A lysine on a strand of the target lay at the heart of the binding site, its long side chain offering both a nonpolar stem and a charged tip. The target was a mannose-6-phosphate isomerase-like protein of the cupin superfamily from Actinomycetota, possibly a single domain of it, and the binder was a 64-residue minibinder. All structures and binding effects described here were predicted by computation, not measured.

Target sequence: MSNEPIAIESVLATFTDLWSPRILTRINDYDVRVAKVAGEFVWHTHDDTDEFFLVLDGELRIGVRDEHGERHVTLPRGSVFVVPRGIEHKPSSVDGATIMVVEPTGTPSTGDRHDALPEHITTTTGRRVA

Starting binder sequence: NNRPFTPEEEARLTDLRIRQFLAKSYLEILLAQGGRDVEAVEETQALIAELSEAIEEIIEAARQ

The predicted pose of the binder on its target:
Amino acid sequence: MSNEPIAIESVLATFTDLWSPRILTRINDYDVRVAKVAGEFVWHTHDDTDEFFLVLDGELRIGVRDEHGERHVTLPRGSVFVVPRGIEHKPSSVDGATIMVVEPTGTPSTGDRHDALPEHITTTTGRRVA
Amino acid sequence: NNRPFTPEEEARLTDLRIRQFLAKSYLEILLAQGGRDVEAVEETQALIAELSEAIEEIIEAARQ
């Protein structure tokens, strides 16, 4: 495995798939993933893992459902946010966004529980680049 | 004043915006390859412009 810096923009220039994260690198037991997203994902929950989001370009919105109800968090470019374990959430982006996600290796994109998957969403655990 | 978009307009806008994002993503790939496929670059740029016009048409209709 080469230990060279990874140009994120170079990785982003290799795919157009939406909601299909690419694994840039790993730190400890965590994947550092990037994804292109547009439209709406699905409501889902990761029971035992937090999920870190960073918006690289565009704007991401995350619906969050907890004991106090449903709210929406807007993440413009350069924002970070952590969805705590056990919290149901749904990412979306009206105009599209590129995002970074950090979570344990092997975590399925649709979590441990999720709403019925629409045709455009397929569960994935990420793809290695190149 | 702008009226709210109808559900049909919202669905159309969503589709157009997703298609435009995909087209812009594809253009980035073509340019990363040096832009050598001139026909593909020009076709993709035209598609992005066409999608922009369609989006603006729906937005403008709500201003009436």

The binder engaged the target through its first helix. Its Phe21 lay against that lysine, Lys36, and against target Leu18, Ala38, Gly96 and Ala97. On one side, binder Arg17 touched target Val94 and formed a salt bridge with Asp95, while binder Ile18 covered target Ala38 and Gly39. Further along, binder Leu22 met target Leu18, binder Ser25 met target Thr16 and Lys36, and binder Ile29 met target Ala13 and Phe15. Each variant carried substitutions in the binder and was compared with the reference, the best design up to that point.

The F21Y/L22N variant was predicted to bind far less tightly than the starting reference. It could not be placed reliably on the target, so its contacts were unknown. Both substitutions added polar groups to side chains that had rested on target Leu18, and the cost of burying those groups was a plausible cause.

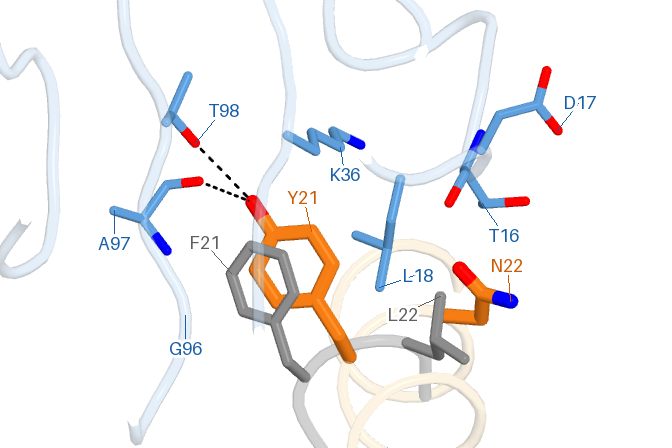
F21Y and L22N near target Leu18, Lys36 and Ala97, with old side chains in gray, new ones in orange and target residues in blue. Throughout, dashed lines are the polar contacts of just the one model drawn; the text counts only contacts that most of the models share.

For predicted binding, F21I with A32M was strongly detrimental, and no dependable complex emerged. A branched isoleucine probably could not cover the surface beneath the flat ring of binder Phe21. However, methionine also added bulk where binder Ala32 had grazed target Ala13, and the two effects could not be separated.

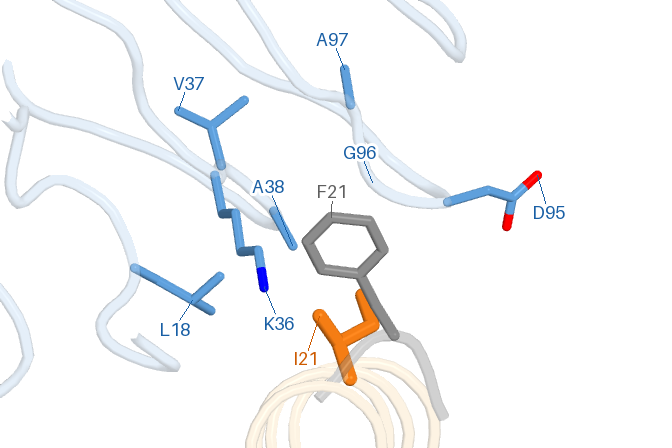
F21I among target Leu18, Lys36, Ala38 and Gly96.

Relative to the reference, Y26H with I29L made the modelled interaction neither appreciably stronger nor weaker. Binder His26 only brushed target Thr16, as the tyrosine had, and binder Leu29 kept target Phe15 but lost Ala13. Target Lys36 gained a hydrogen bond from binder Ser25 and a salt bridge from binder Glu28. These gains may have offset the lost packing, and the pair was not carried forward.

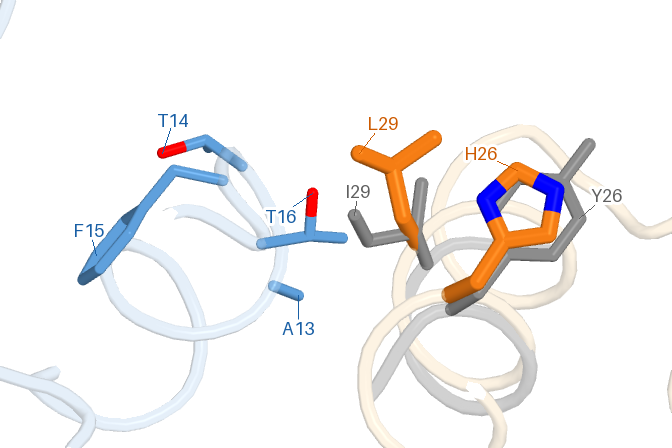
I29L and Y26H beside target Ala13, Thr14, Phe15 and Thr16.

The F21I/S25A variant was expected to bind much more weakly than the reference. Its position on the target was uncertain. It lacked both the ring and the hydroxyl-bearing side chain that had flanked target Lys36, which suggested that nonpolar character alone was insufficient here.

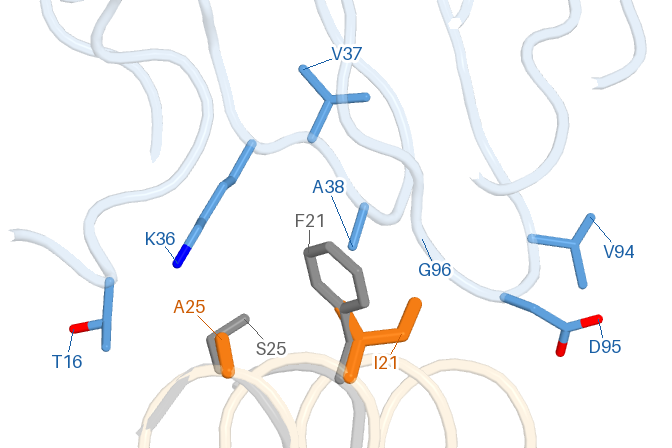
F21I and S25A, overlaid on the reference pose, near target Thr16, Lys36 and Ala38.

In terms of computed binding, L22D alone was highly detrimental. Binder Leu22 had made a hydrophobic contact with target Leu18, whereas the aspartate variant found no convincing placement. A carboxylate there would probably have had to shed water with no compensating partner.

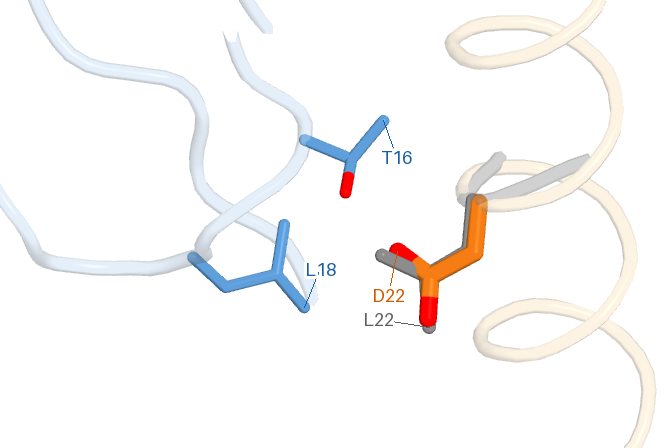
L22D, overlaid on the reference pose, beside target Thr16 and Leu18.

Compared with the reference, Y26D with A32I made the predicted interaction far weaker and left the binding mode unresolved. Binder Tyr26 and Ala32 had only skimmed target Thr16 and Ala13, respectively, so the original contacts did not explain so large a loss.

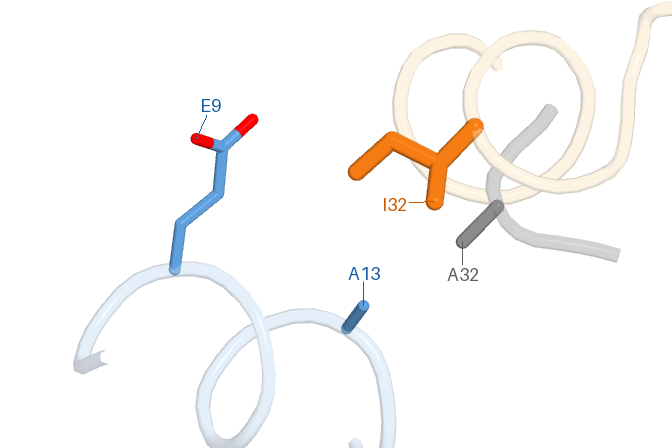
A32I next to target Glu9 and Ala13.

The F21H/S25N variant was modelled as binding far less tightly than the reference, with no trustworthy arrangement of the two chains. Histidine offered a smaller, more polar ring to target Ala38 and Gly96, and asparagine needed more room than serine beside target Thr16 and Lys36. Either could have disrupted the fit.

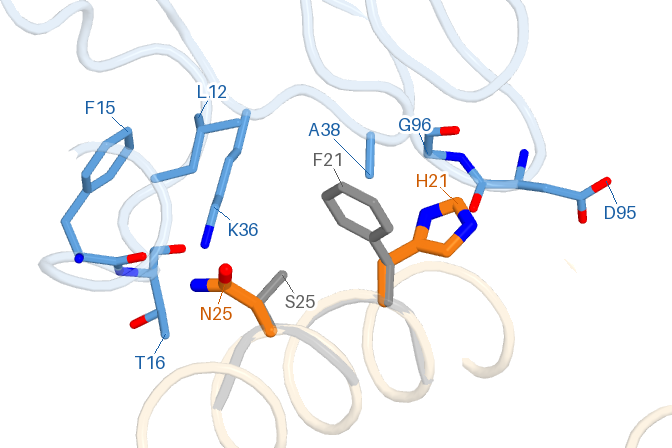
F21H and S25N, superimposed on the reference pose, with target Thr16, Lys36, Ala38 and Gly96.

As far as predicted binding went, F21I with S25Y was severely detrimental. No reliable contacts could be assigned. An aromatic ring at binder position 25 did not make up for removing the one a helical turn earlier, and it may have crowded target Thr16 and Lys36.

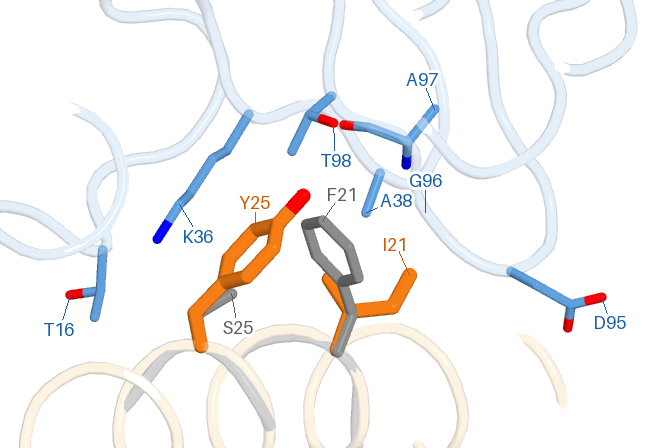
F21I and S25Y, superimposed on the reference pose, with target Thr16, Lys36 and Ala97.

Against the reference, F21W with S25Q greatly weakened the computed interaction, and the binder had no well-defined position. Both side chains were larger than those they replaced, so the pair may have overfilled the space around target Lys36 even though aromatic character was preserved.

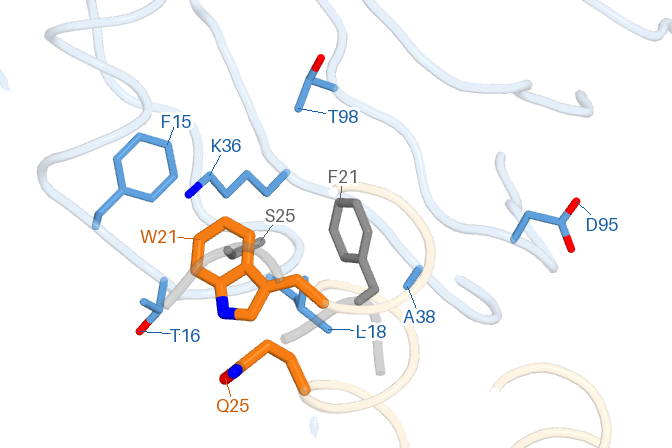
F21W and S25Q near target Thr16, Leu18, Lys36 and Ala38.

The I18L/S25W variant was predicted to hold the target far less tightly than the reference and gave no credible complex. A clash from tryptophan, where serine had fitted against target Thr16 and Lys36, was plausible. Leucine also altered the branching over target Ala38 and Gly39, however, and neither substitution was tested alone.

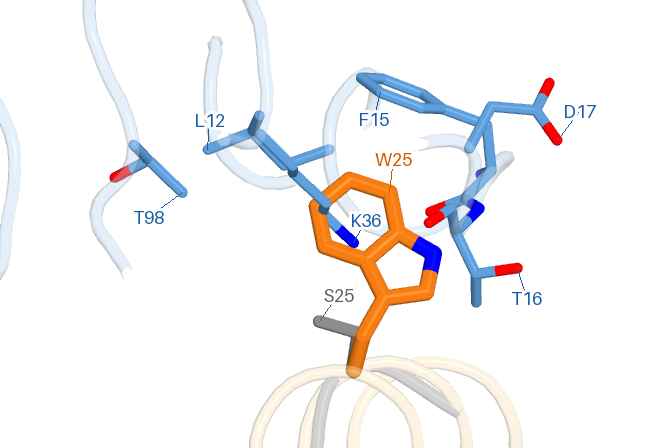
S25W, placed on the reference pose, among target Phe15, Thr16 and Lys36.

For modelled binding, F5Y with E28Q was beneficial, and this variant became the reference. Binder Glu28 had made only glancing contact with target Lys36, whereas Gln28 hydrogen-bonded to target Glu9 and Lys36 and rested against Leu12 and Ala13. An amide can both donate and accept hydrogen bonds, so it may have suited this mixed-charge patch better than a carboxylate, which target Glu9 would repel. Binder position 5, in a loop, made no persistent target contact as either residue. The contacts thus pointed toward E28Q, although its effect was not isolated.

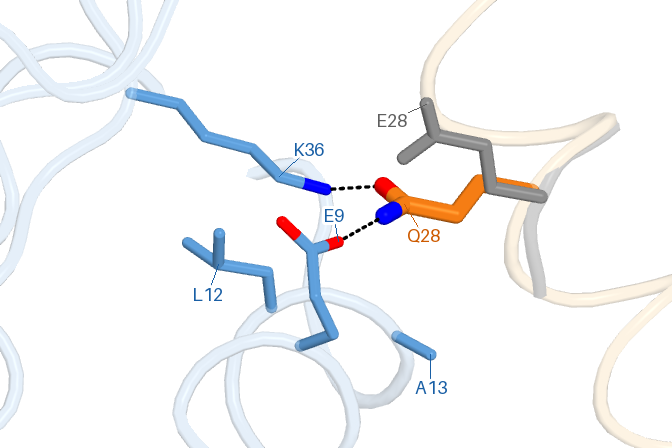
E28Q with target Glu9, Leu12, Ala13 and Lys36.

Relative to the new reference, F21I with I29F made the predicted interaction much weaker, and the bound geometry was uncertain. The variant gave up the ring of binder Phe21, which in this reference also reached target Val37. A larger side chain at binder position 29, where isoleucine had met target Ala13 and Phe15, did not compensate and may have added strain.

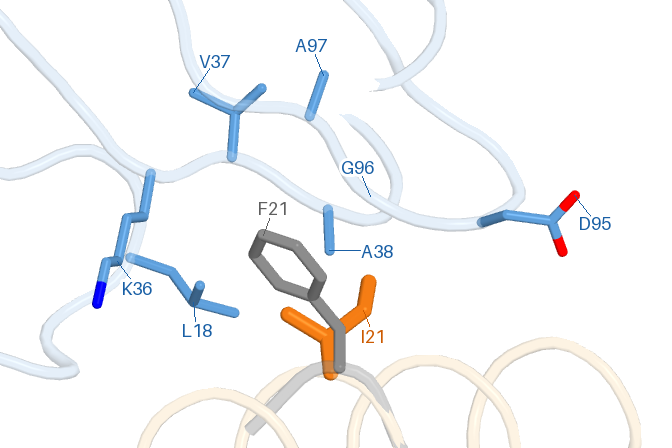
F21I, placed on the reference pose, with target Leu18, Lys36, Val37 and Ala38.

The R17H/Q28D variant was expected to bind less tightly than the reference. Binder His17 still touched target Val94, and it packed against and hydrogen-bonded to Asp95, but the salt bridge was gone. Binder Asp28, shorter than glutamine and negatively charged, kept none of the amide's contacts. Losses at either end of the interface could have accounted for the decline.

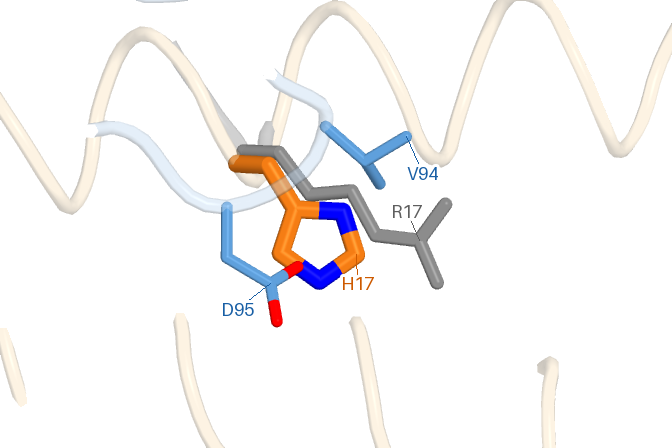
R17H beside target Val94 and Asp95.

Taken alone, F21W was strongly detrimental to predicted binding, and no reliable placement was obtained. As a single substitution, it indicated that aromatic character at binder position 21 was not enough. The larger indole probably did not fit the surface that phenylalanine occupied between target Leu18, Lys36 and Gly96.

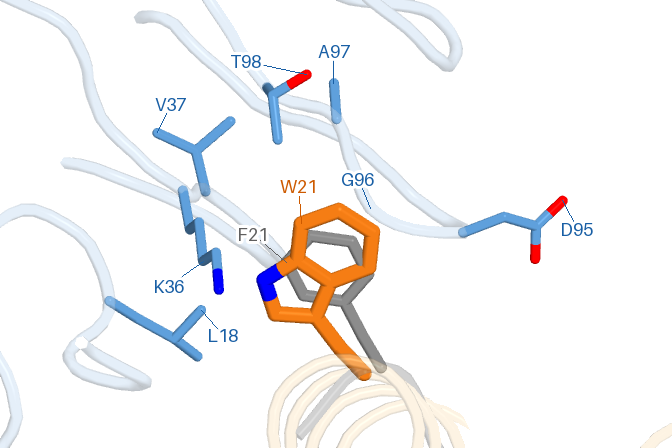
F21W among target Leu18, Lys36, Val37, Gly96 and Ala97.

Compared with the reference, L22V made the computed interaction stronger, and it was carried forward with F5Y and E28Q. Binder Val22 lay against target Leu18 as leucine had, preserving a nonpolar contact with a smaller side chain. Meanwhile, binder Gln28 lost its hydrogen bond to target Glu9 and its packing against Leu12 and Ala13. The contacts therefore did not explain the gain.

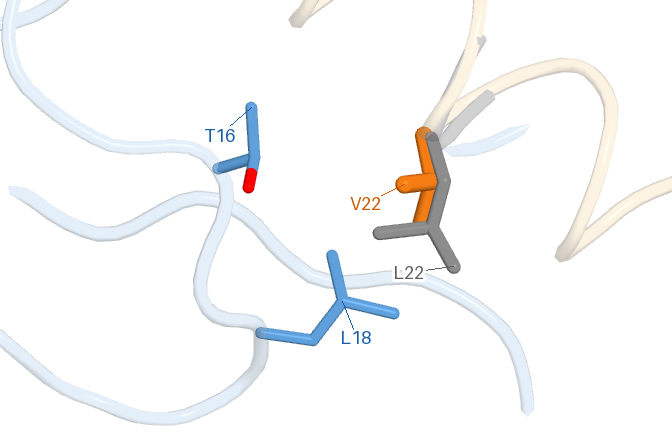
L22V next to target Thr16 and Leu18.

The F21M/Q28R variant was predicted to bind far less tightly than the updated reference and could not be positioned with confidence. Flexible methionine may have been a poor replacement for the rigid ring. Binder Gln28 had no stable target contact to lose in this reference, but arginine could have brought an unfavorable charge near target Lys36.

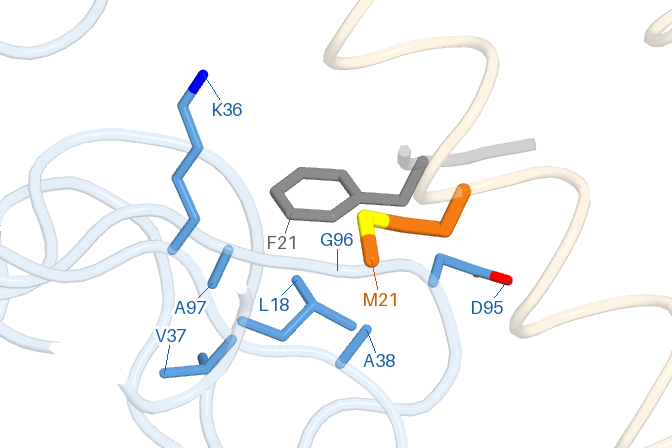
F21M among target Leu18, Lys36, Ala38 and Ala97.

As far as computed binding went, Q20R with Y26R was beneficial, and both substitutions entered the reference. Binder Gln20 had made no lasting target contact, whereas Arg20 formed a salt bridge with target Asp95, the partner of binder Arg17. Binder Arg26, like the tyrosine, only grazed target Thr16. The added charge pairing was a likely explanation, although the two substitutions were not separated.

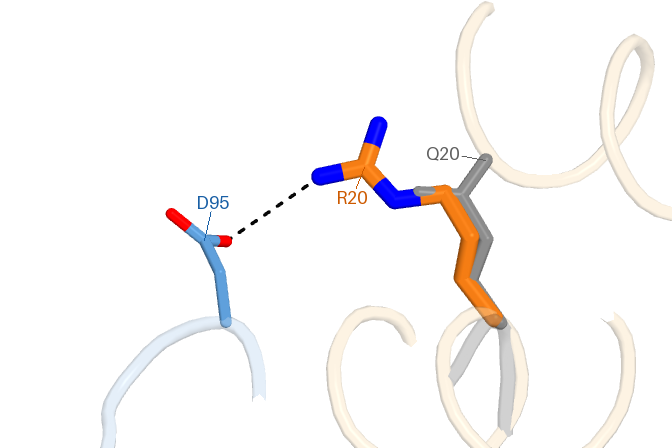
Q20R with target Asp95.

Relative to that reference, V22F with I29F made the predicted interaction far weaker. The binder adopted a different pose, in which its Phe22 touched target Leu18, Lys36 and Ala97, part of the surface previously covered by binder Phe21. Binder Phe29 met target Glu9 instead of Ala13 and Phe15. The added bulk may have prevented the helix from sitting as before.

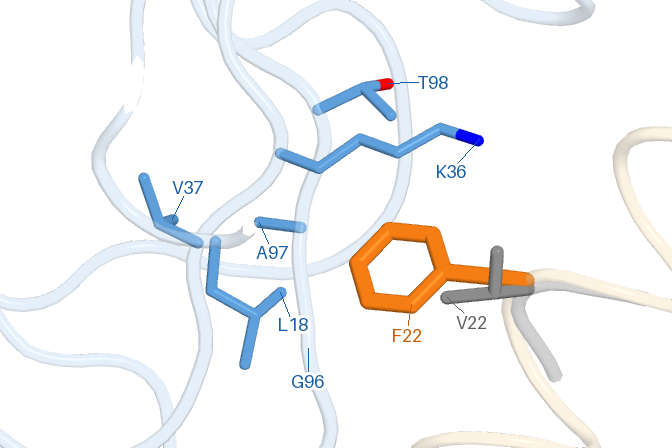
V22F, with the previous binder overlaid on the new pose, near target Leu18, Lys36 and Ala97.

The best design overall carried F5Y, Q20R, L22V, Y26R and E28Q. It was predicted to bind far better than the starting design, and its interface was modelled with confidence.

Final binder sequence: NNRPYTPEEEARLTDLRIRRFVAKSRLQILLAQGGRDVEAVEETQALIAELSEAIEEIIEAARQ

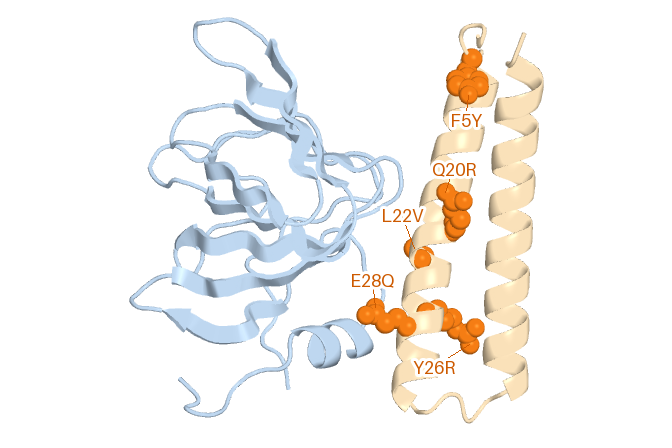
The whole final complex, with the target in pale blue, the binder in pale orange and side chains that differ from the start as orange spheres.

The predictions favored a helix with a closely fitted nonpolar center. Binder Phe21 covered target Leu18, Lys36, Val37, Ala38, Gly96 and Ala97, and every variant that replaced it fared far worse, although only tryptophan was tested alone. Around it, the favored design placed compact binder side chains: Ile18 on target Ala38 and Gly39, Val22 on target Leu18, Ser25 against target Thr16 and Lys36, and Ile29 on target Ala13 and Phe15. At the edges, the predictions favored arginines at binder positions 17 and 20 to pair with target Asp95, and glutamine at 28, which hydrogen-bonded to target Glu9 and Lys36 in the final complex, though not in every model. They argued against replacing Phe21 or putting aspartate at binder position 22. Less directly, because the evidence came from paired substitutions, they also disfavored enlarging binder Ser25, placing asparagine at 22 or phenylalanine at 22 or 29, and introducing aspartate at 26 or 28.